# A minibinder against a DUF2487 family protein

DUF2487 family protein (target): MKWTKQDLQQYVQAKEYIDTIILPLIPFHFLTDSSLEKDAFQREVLSVFIRELEKEITGRVMLCPDYNYLKSADKKTEVVRINSWVENIRSQPFDHFFFITADSGWKKFDQAMQGTLIWNPHIVTESMQAREKQSVVHSQVQQVGELIRSYWQDDK

Starting minibinder: MRRRRRLRSRRRRLREYYEAYVFFTYFYLAKQGLISAEEVAEEIKEALPPDEAEFFLKLLARYLNNELTEEELKEQILDFGEVFKEYLKEIEEQ

Structure prediction before any mutation:
């Protein structure tokens, strides 16, 4: 499910079945002109990956709107804020929280987050052929999907 | 009864393989000239504590200098956690 009017009408009737949050962690910046185009491309690739992942593991997942932050932000402060969001969202019966990011700076904070960080860095480049890009994204979707399913096997 | 220990071991192995896949792919792309070695080095420094980052930076330099085969590189990345823990234990005991 996605955070949309149509899906949320169904969510209200099926809360006990939707127990997994995906929260994309999405940076932006105006720091370095030469990296703007590349970093925007990387954001687009991550968006495609998350869309395909939600399709692969549909049925138990709520895909939240993006958590947008400045690339220069202090990640210690962002962790505190994200954990407070998790605490609020846990007022509903969500058992699993996954934070999906291409920003390698989060890897050092994975133990401090109240959920599971999935580090999905940009290994798709603009110079790759379209077939190669699709193959890499598909492989990542399959591997991350299997990892998420392994957390569901622990529930029962 | 459920076998929770086997499920947690499988989950840990899946995560380890995925992260090894990521590091290996970065190194491979750098060797192919599709991403700069400097960019890979910065990603390593952002992702890992300084002592672990130093290990991976030395491994990257060896791979780029043809001092490692792809198979040897995969083994070093997959074994990193255990090899590095044993090294730290030895330093503490001395």
């Amino acid at each position: 499910m996605k955070w949309t009017k149509q899906d949320l009408q169904q969510y209200v009737q099926a809360k006990e079945y939707i127990d997994t949050i995906i929260l994309p962690l999405i940076p932006f910046h105006f720091l370095t002109d030469s990296s703007l185009e590349k970093d925007a491309f990387q954001r687009e690739v991550l968006s495609v990956f998350i869309r395909e992942l939600e399709k692969e593991i549909t049925g138990r997942v709520m895909l939240c709107p993006d958590y947008n932050y400045l690339k220069s932000a202090d990640k210690k402060t962002e962790v505190v804020r994200i954990n407070s969001w998790v605490e609020n969202i846990r007022s509903q019966p969500f058992d699993h929280f996954f934070f999906i990011t291409a920003d390698s700076g989060w890897k050092k904070f994975d133990q401090a987050m109240q959920g599971t960080l999935i580090w999905n860095p940009h290994i798709v480049t603009e110079s790759m052929q379209a077939r190669e890009k699709q193959s890499v994204v598909h492989s990542q979707v399959q591997q991350v999907g299997e990892l998420i399913r392994s957390y569901w096997q622990d529930d029962k | 009864m459920r076998r929770r220990r086997r499920l947690r071991s499988r989950r840990r192995r899946l995560r380890e393989y995925y992260e090894a896949y990521v590091f290996f792919t970065y190194f491979y792309l750098a060797k192919q000239g599709l991403i700069s070695a400097e960019e890979v080095a910065e990603e390593i420094k952002e992702a890992l504590p300084p002592d672990e980052a130093e290990f991976f930076l030395k491994l990257l330099a060896r791979y780029l200098n043809n001092e490692l085969t792809e198979e040897e590189l995969k083994e070093q990345i997959l074994d990193f956690g255990e090899v590095f823990k044993e090294y730290l234990k030895e330093i503490e005991e001395q």

All structures and effects described here come from computation, and none has been measured in an experiment.

## The surface around target Ser104

The first design carries E46N, in the binder's second helix, and the change is predicted to be harmless. Glu46 rests on target Ser104, close to the like charge of target Asp103. Asn46 keeps the serine contact and sheds the charge, so any repulsion there seems to cost little. The starting sequence remains the best design so far.

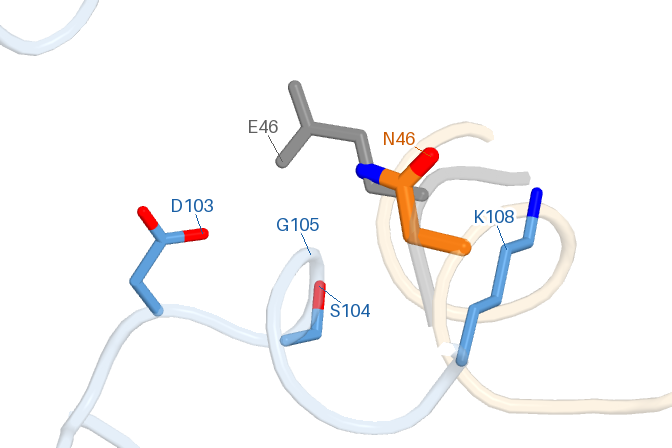
E46N, with the old side chain in gray, the new one in orange, and target Asp103, Ser104, Gly105 and Lys108 in blue. Only one of the repeated predictions is pictured each time, with dashes for its possible hydrogen bonds; the text counts only contacts that most of the models share.

With A47E, one position along, predicted affinity falls. Ala47 fits against target Lys107 and Trp119, whereas the glutamate variant cannot be placed reliably on the target. A nearby lysine might seem to invite an acid, but burying a carboxylate beside the tryptophan ring is probably too costly. Alanine stays.

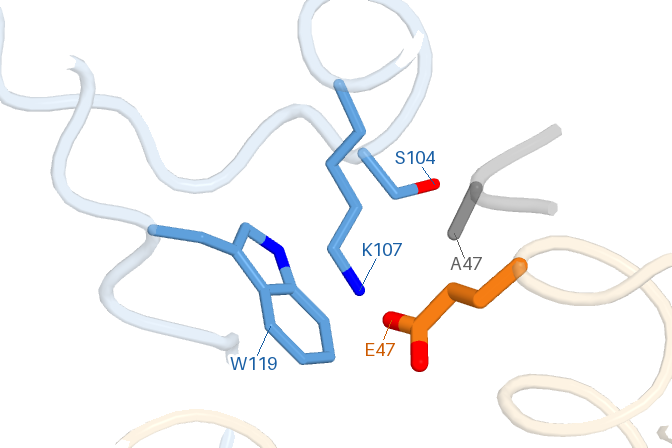
A47E beside target Ser104, Lys107 and Trp119.

## Along the binder's first helix

R4L leaves predicted affinity about level and is not adopted. Arg4 only grazes target Asp154, and Leu4 finds no lasting partner. Binder Arg11 also loses its contact with target Ser150. Position 4 appears too peripheral for its charge to matter much.

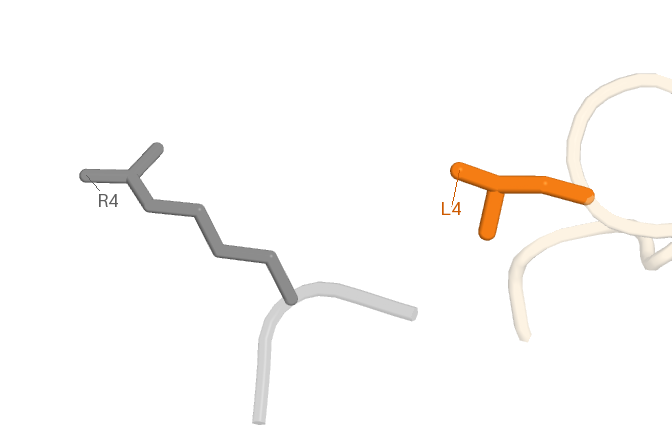
R4L, with the old binder laid onto the new pose and no target residue near enough to draw.

F23V also makes no clear difference to the prediction. Phe23 leans on target Trp119, which the shorter valine hardly reaches. Meanwhile binder Tyr18 gains a hydrogen bond to that tryptophan's backbone, and the backbone of binder Lys45 loses one to target Lys108. The ring at 23 seems dispensable, though it is retained.

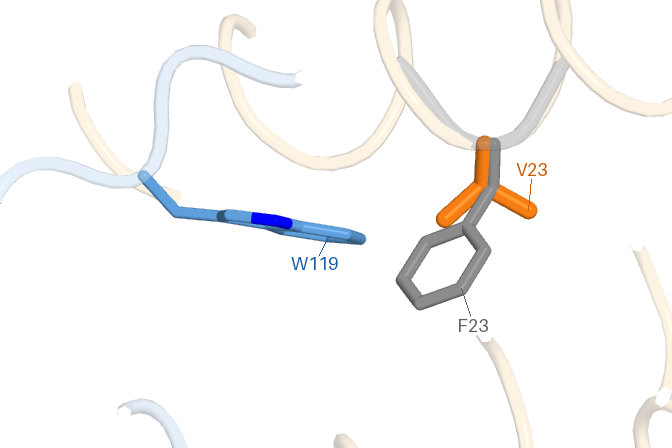
F23V next to target Trp119.

The modelled interaction gets weaker with V22F, which is dropped. Val22 nestles against target Trp119 and Pro121; with phenylalanine, no dependable arrangement of the complex emerges. A plausible reading is that the space suits a compact side chain and cannot take a rigid ring.

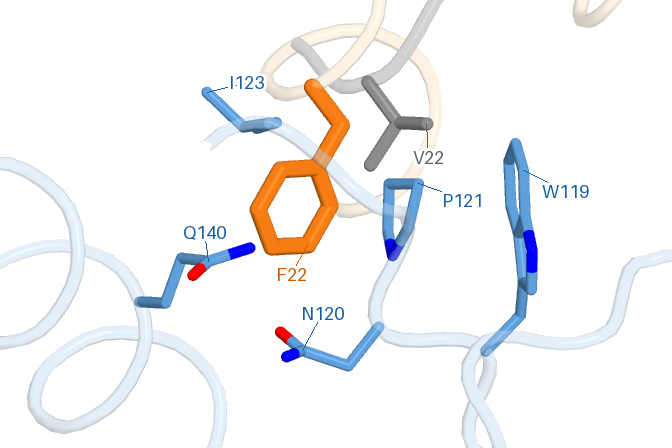
V22F among target Trp119, Asn120, Pro121, Ile123 and Gln140.

L14I comes out even in the prediction and is set aside. Leu14 brushes target Glu146, Leu147 and Ser150, while its isomer settles more firmly on Leu147. Hydrogen bonds form from binder Tyr18 to the backbone of target Trp119 and from binder Glu46 to target Ser104, but binder Arg11 and Lys45 let go of target Ser150 and Lys108, respectively. These shifts may cancel.

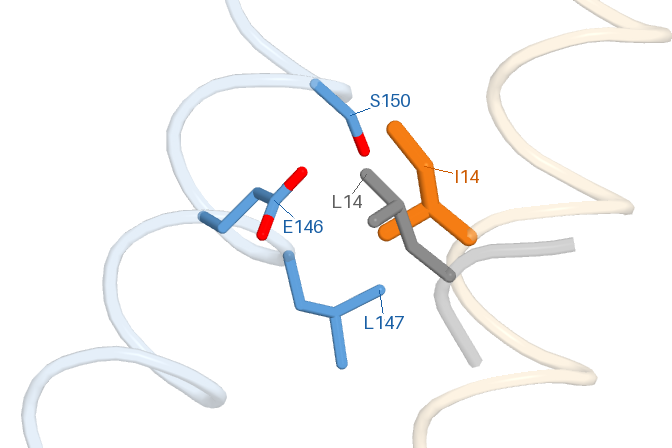
L14I facing target Glu146, Leu147 and Ser150.

## Around target Trp119 and the following loop

L29Y is expected to enhance affinity, and this becomes the best design so far. Both side chains reach from the first helix to target Ile123 and Met128, so the contacts alone do not explain the gain. The broader tyrosine ring may cover these nonpolar loop residues more fully.

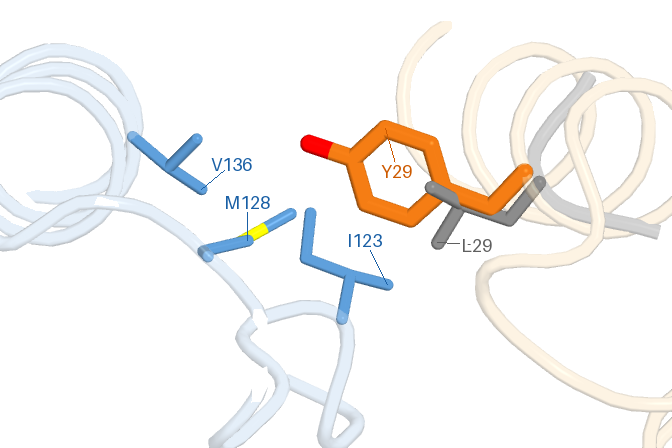
L29Y with target Ile123, Met128 and Val136.

Added to the Tyr29 design, A47D is predicted to be harmful. Alanine's fit against target Lys107 and Trp119 gives way to a complex whose geometry is uncertain. Since the shorter acid is unfavorable too, charge is a likelier cause than length alone. The change is discarded.

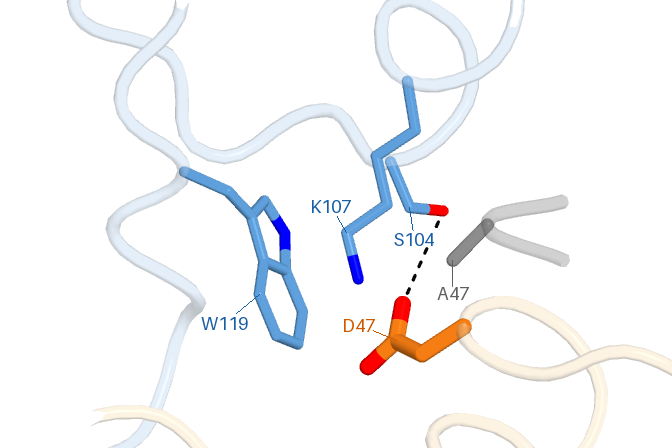
A47D near target Ser104, Lys107 and Trp119.

The next design pairs R10K with Y26M, both in the first helix, and predicted affinity rises sharply. Lys10 preserves arginine's hydrogen bond to target Gln153, and Met26 lies against target Trp119, Pro121 and Ile123, as tyrosine does. Binder Leu14 now presses on target Ser150 and binder Ile35 on target Ile123, while binder Tyr29 leaves target Met128 and binder Lys45 loses its backbone bond to target Lys108.

Flexible, nonpolar methionine may mold itself to this patch better than a rigid ring, but neither change is tested alone, so the credit cannot be divided. Both are carried forward.

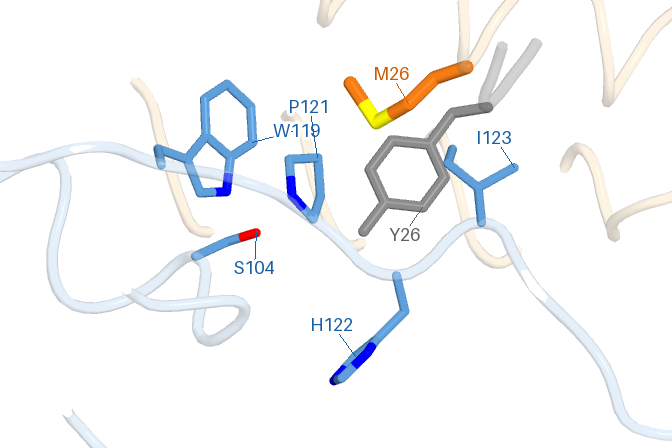
Y26M amid target Ser104, Trp119, Pro121, His122 and Ile123.

L34Y, in the loop after the first helix, is neutral in the prediction and is not kept. Leu34 touches target Glu132, whereas Tyr34 meets target Met128. Binder Tyr29 and Lys45 regain the contacts they have just lost, and binder Glu46 parts from target Gly105. The exchange appears roughly even.

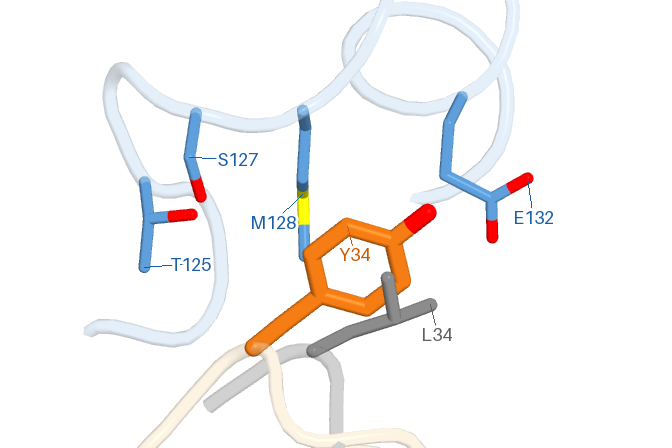
L34Y alongside target Thr125, Ser127, Met128 and Glu132.

## Facing the target's C-terminal helix

L14A comes out ahead in the prediction and joins the best design so far. Leu14 bears on target Ser150, while alanine only skims that residue and target Leu147. Binder Arg11 gains a salt bridge to target Asp155, and binder Lys10 loses its hydrogen bond to target Gln153. As the equally bulky isoleucine brings no gain in an earlier design, smaller size may be what lets the helices settle together.

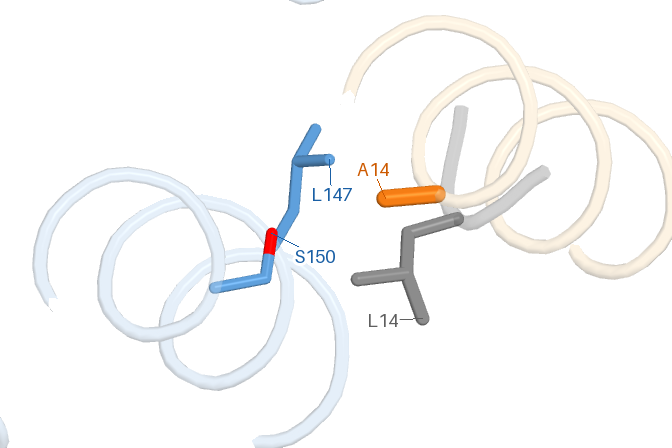
L14A opposite target Leu147 and Ser150.

Next door, R15M has no clear effect on predicted affinity, and arginine stays. Arg15 forms a salt bridge with target Asp110 and lies against target Tyr151; methionine trades both for target Leu147. The new hydrophobic contact may offset the lost ion pair, which could be worth little if exposed to water.

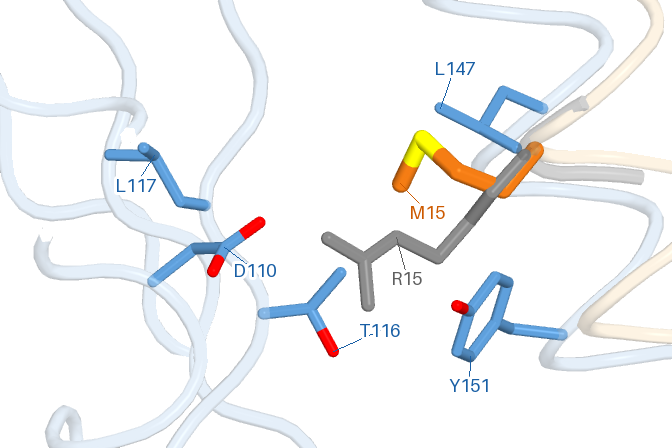
R15M with target Asp110, Thr116, Leu117, Leu147 and Tyr151.

## The binder's loop and the hydrophobic center

L34Y returns, now with Ala14 in place, and is again predicted to be harmless without helping. As before, the side chain switches from target Glu132 to Met128, which binder Tyr29 also regains. Binder Glu46 adds a hydrogen bond to target Ser104, but binder Arg11 loses its bridge to target Asp155. Leucine remains.

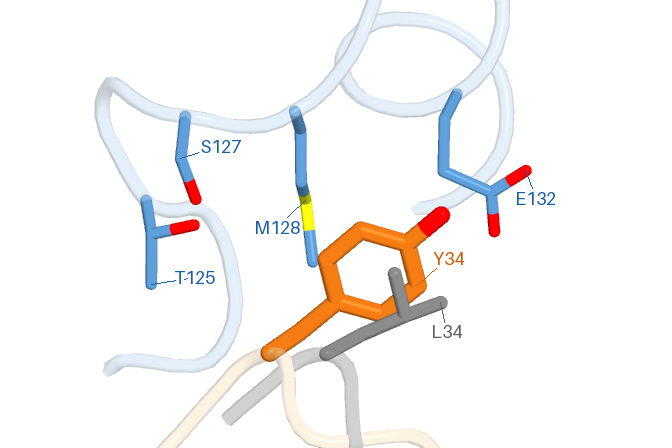
L34Y near target Thr125, Ser127, Met128 and Glu132.

Combining V22M with L34Y is expected to reduce affinity, and neither is kept. Met22 retains valine's contact with target Pro121 but leaves Trp119 for Gln140 and Gln143. Tyr34 touches target Ser127 and Met128 as well as Glu132, to which it hydrogen-bonds. Binder Arg15, Tyr29 and Glu46 gain contacts, yet binder Met26 slips off target Trp119, and binder Tyr21 loses its hydrogen bonds to target Ser139 and the Gln140 backbone. Because L34Y alone is neutral, Met22 is the likely cause, perhaps crowding the site as phenylalanine seems to.

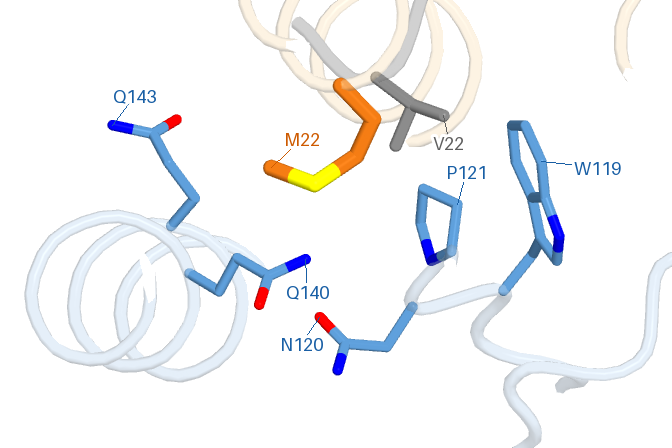
V22M among target Trp119, Asn120, Pro121, Gln140 and Gln143.

With A47V, the modelled interaction is about as strong as before, and alanine is retained. Valine keeps the contacts with target Lys107 and Trp119 and adds Ser104. Binder Lys10, Tyr29 and Glu43 pick up contacts, while binder Arg11, Phe23 and Met26 lose hold of target Asp155, Trp119 and Ile123, respectively. Tolerance of this modest nonpolar bulk supports the idea that the acids suffer from their charge.

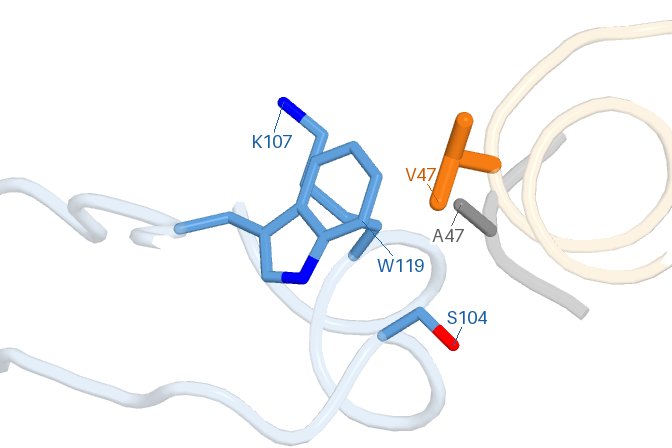
A47V against target Ser104, Lys107 and Trp119.

## The whole interface

The best design overall carries R10K, L14A, Y26M and L29Y. It comes out far ahead of the start in the prediction, and its interface is modelled with confidence.

Its sequence: MRRRRRLRSKRRRAREYYEAYVFFTMFYYAKQGLISAEEVAEEIKEALPPDEAEFFLKLLARYLNNELTEEELKEQILDFGEVFKEYLKEIEEQ

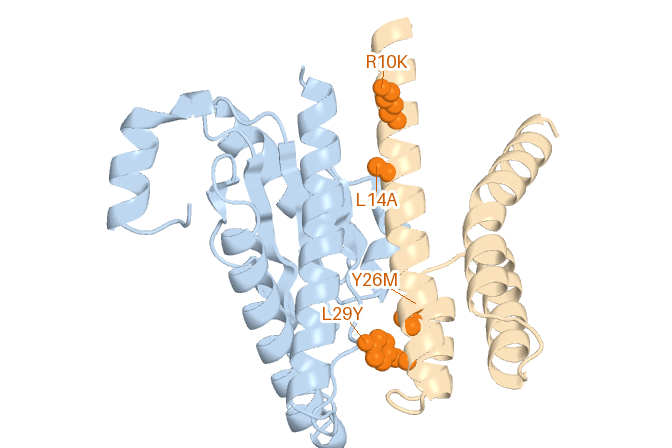
The whole final complex, with the target in pale blue, the binder in pale orange and the side chains that differ from the start as orange spheres.

The predictions favor a binder that covers target Trp119, Pro121 and Ile123 with closely fitting nonpolar groups. On the binder, that means compact valine at 22, a small uncharged residue at 47 and tyrosine rather than leucine at 29. Flexible methionine at 26 is favored as well, though only tested together with Lys10. Against the target's C-terminal helix, the models prefer alanine at binder position 14, while binder Tyr18 and Tyr21, neither of them varied, supply ring contacts and hydrogen bonds.

Around this center, binder Arg11 pairs with target Asp154 and Asp155, and binder Arg15, Glu19 and Glu39 with target Asp110, Lys107 and Lys38, respectively. The changes tried singly at binder positions 4, 15, 23, 34 and 46 make little predicted difference. What the predictions advise against is an acid at 47 or a larger side chain at 22.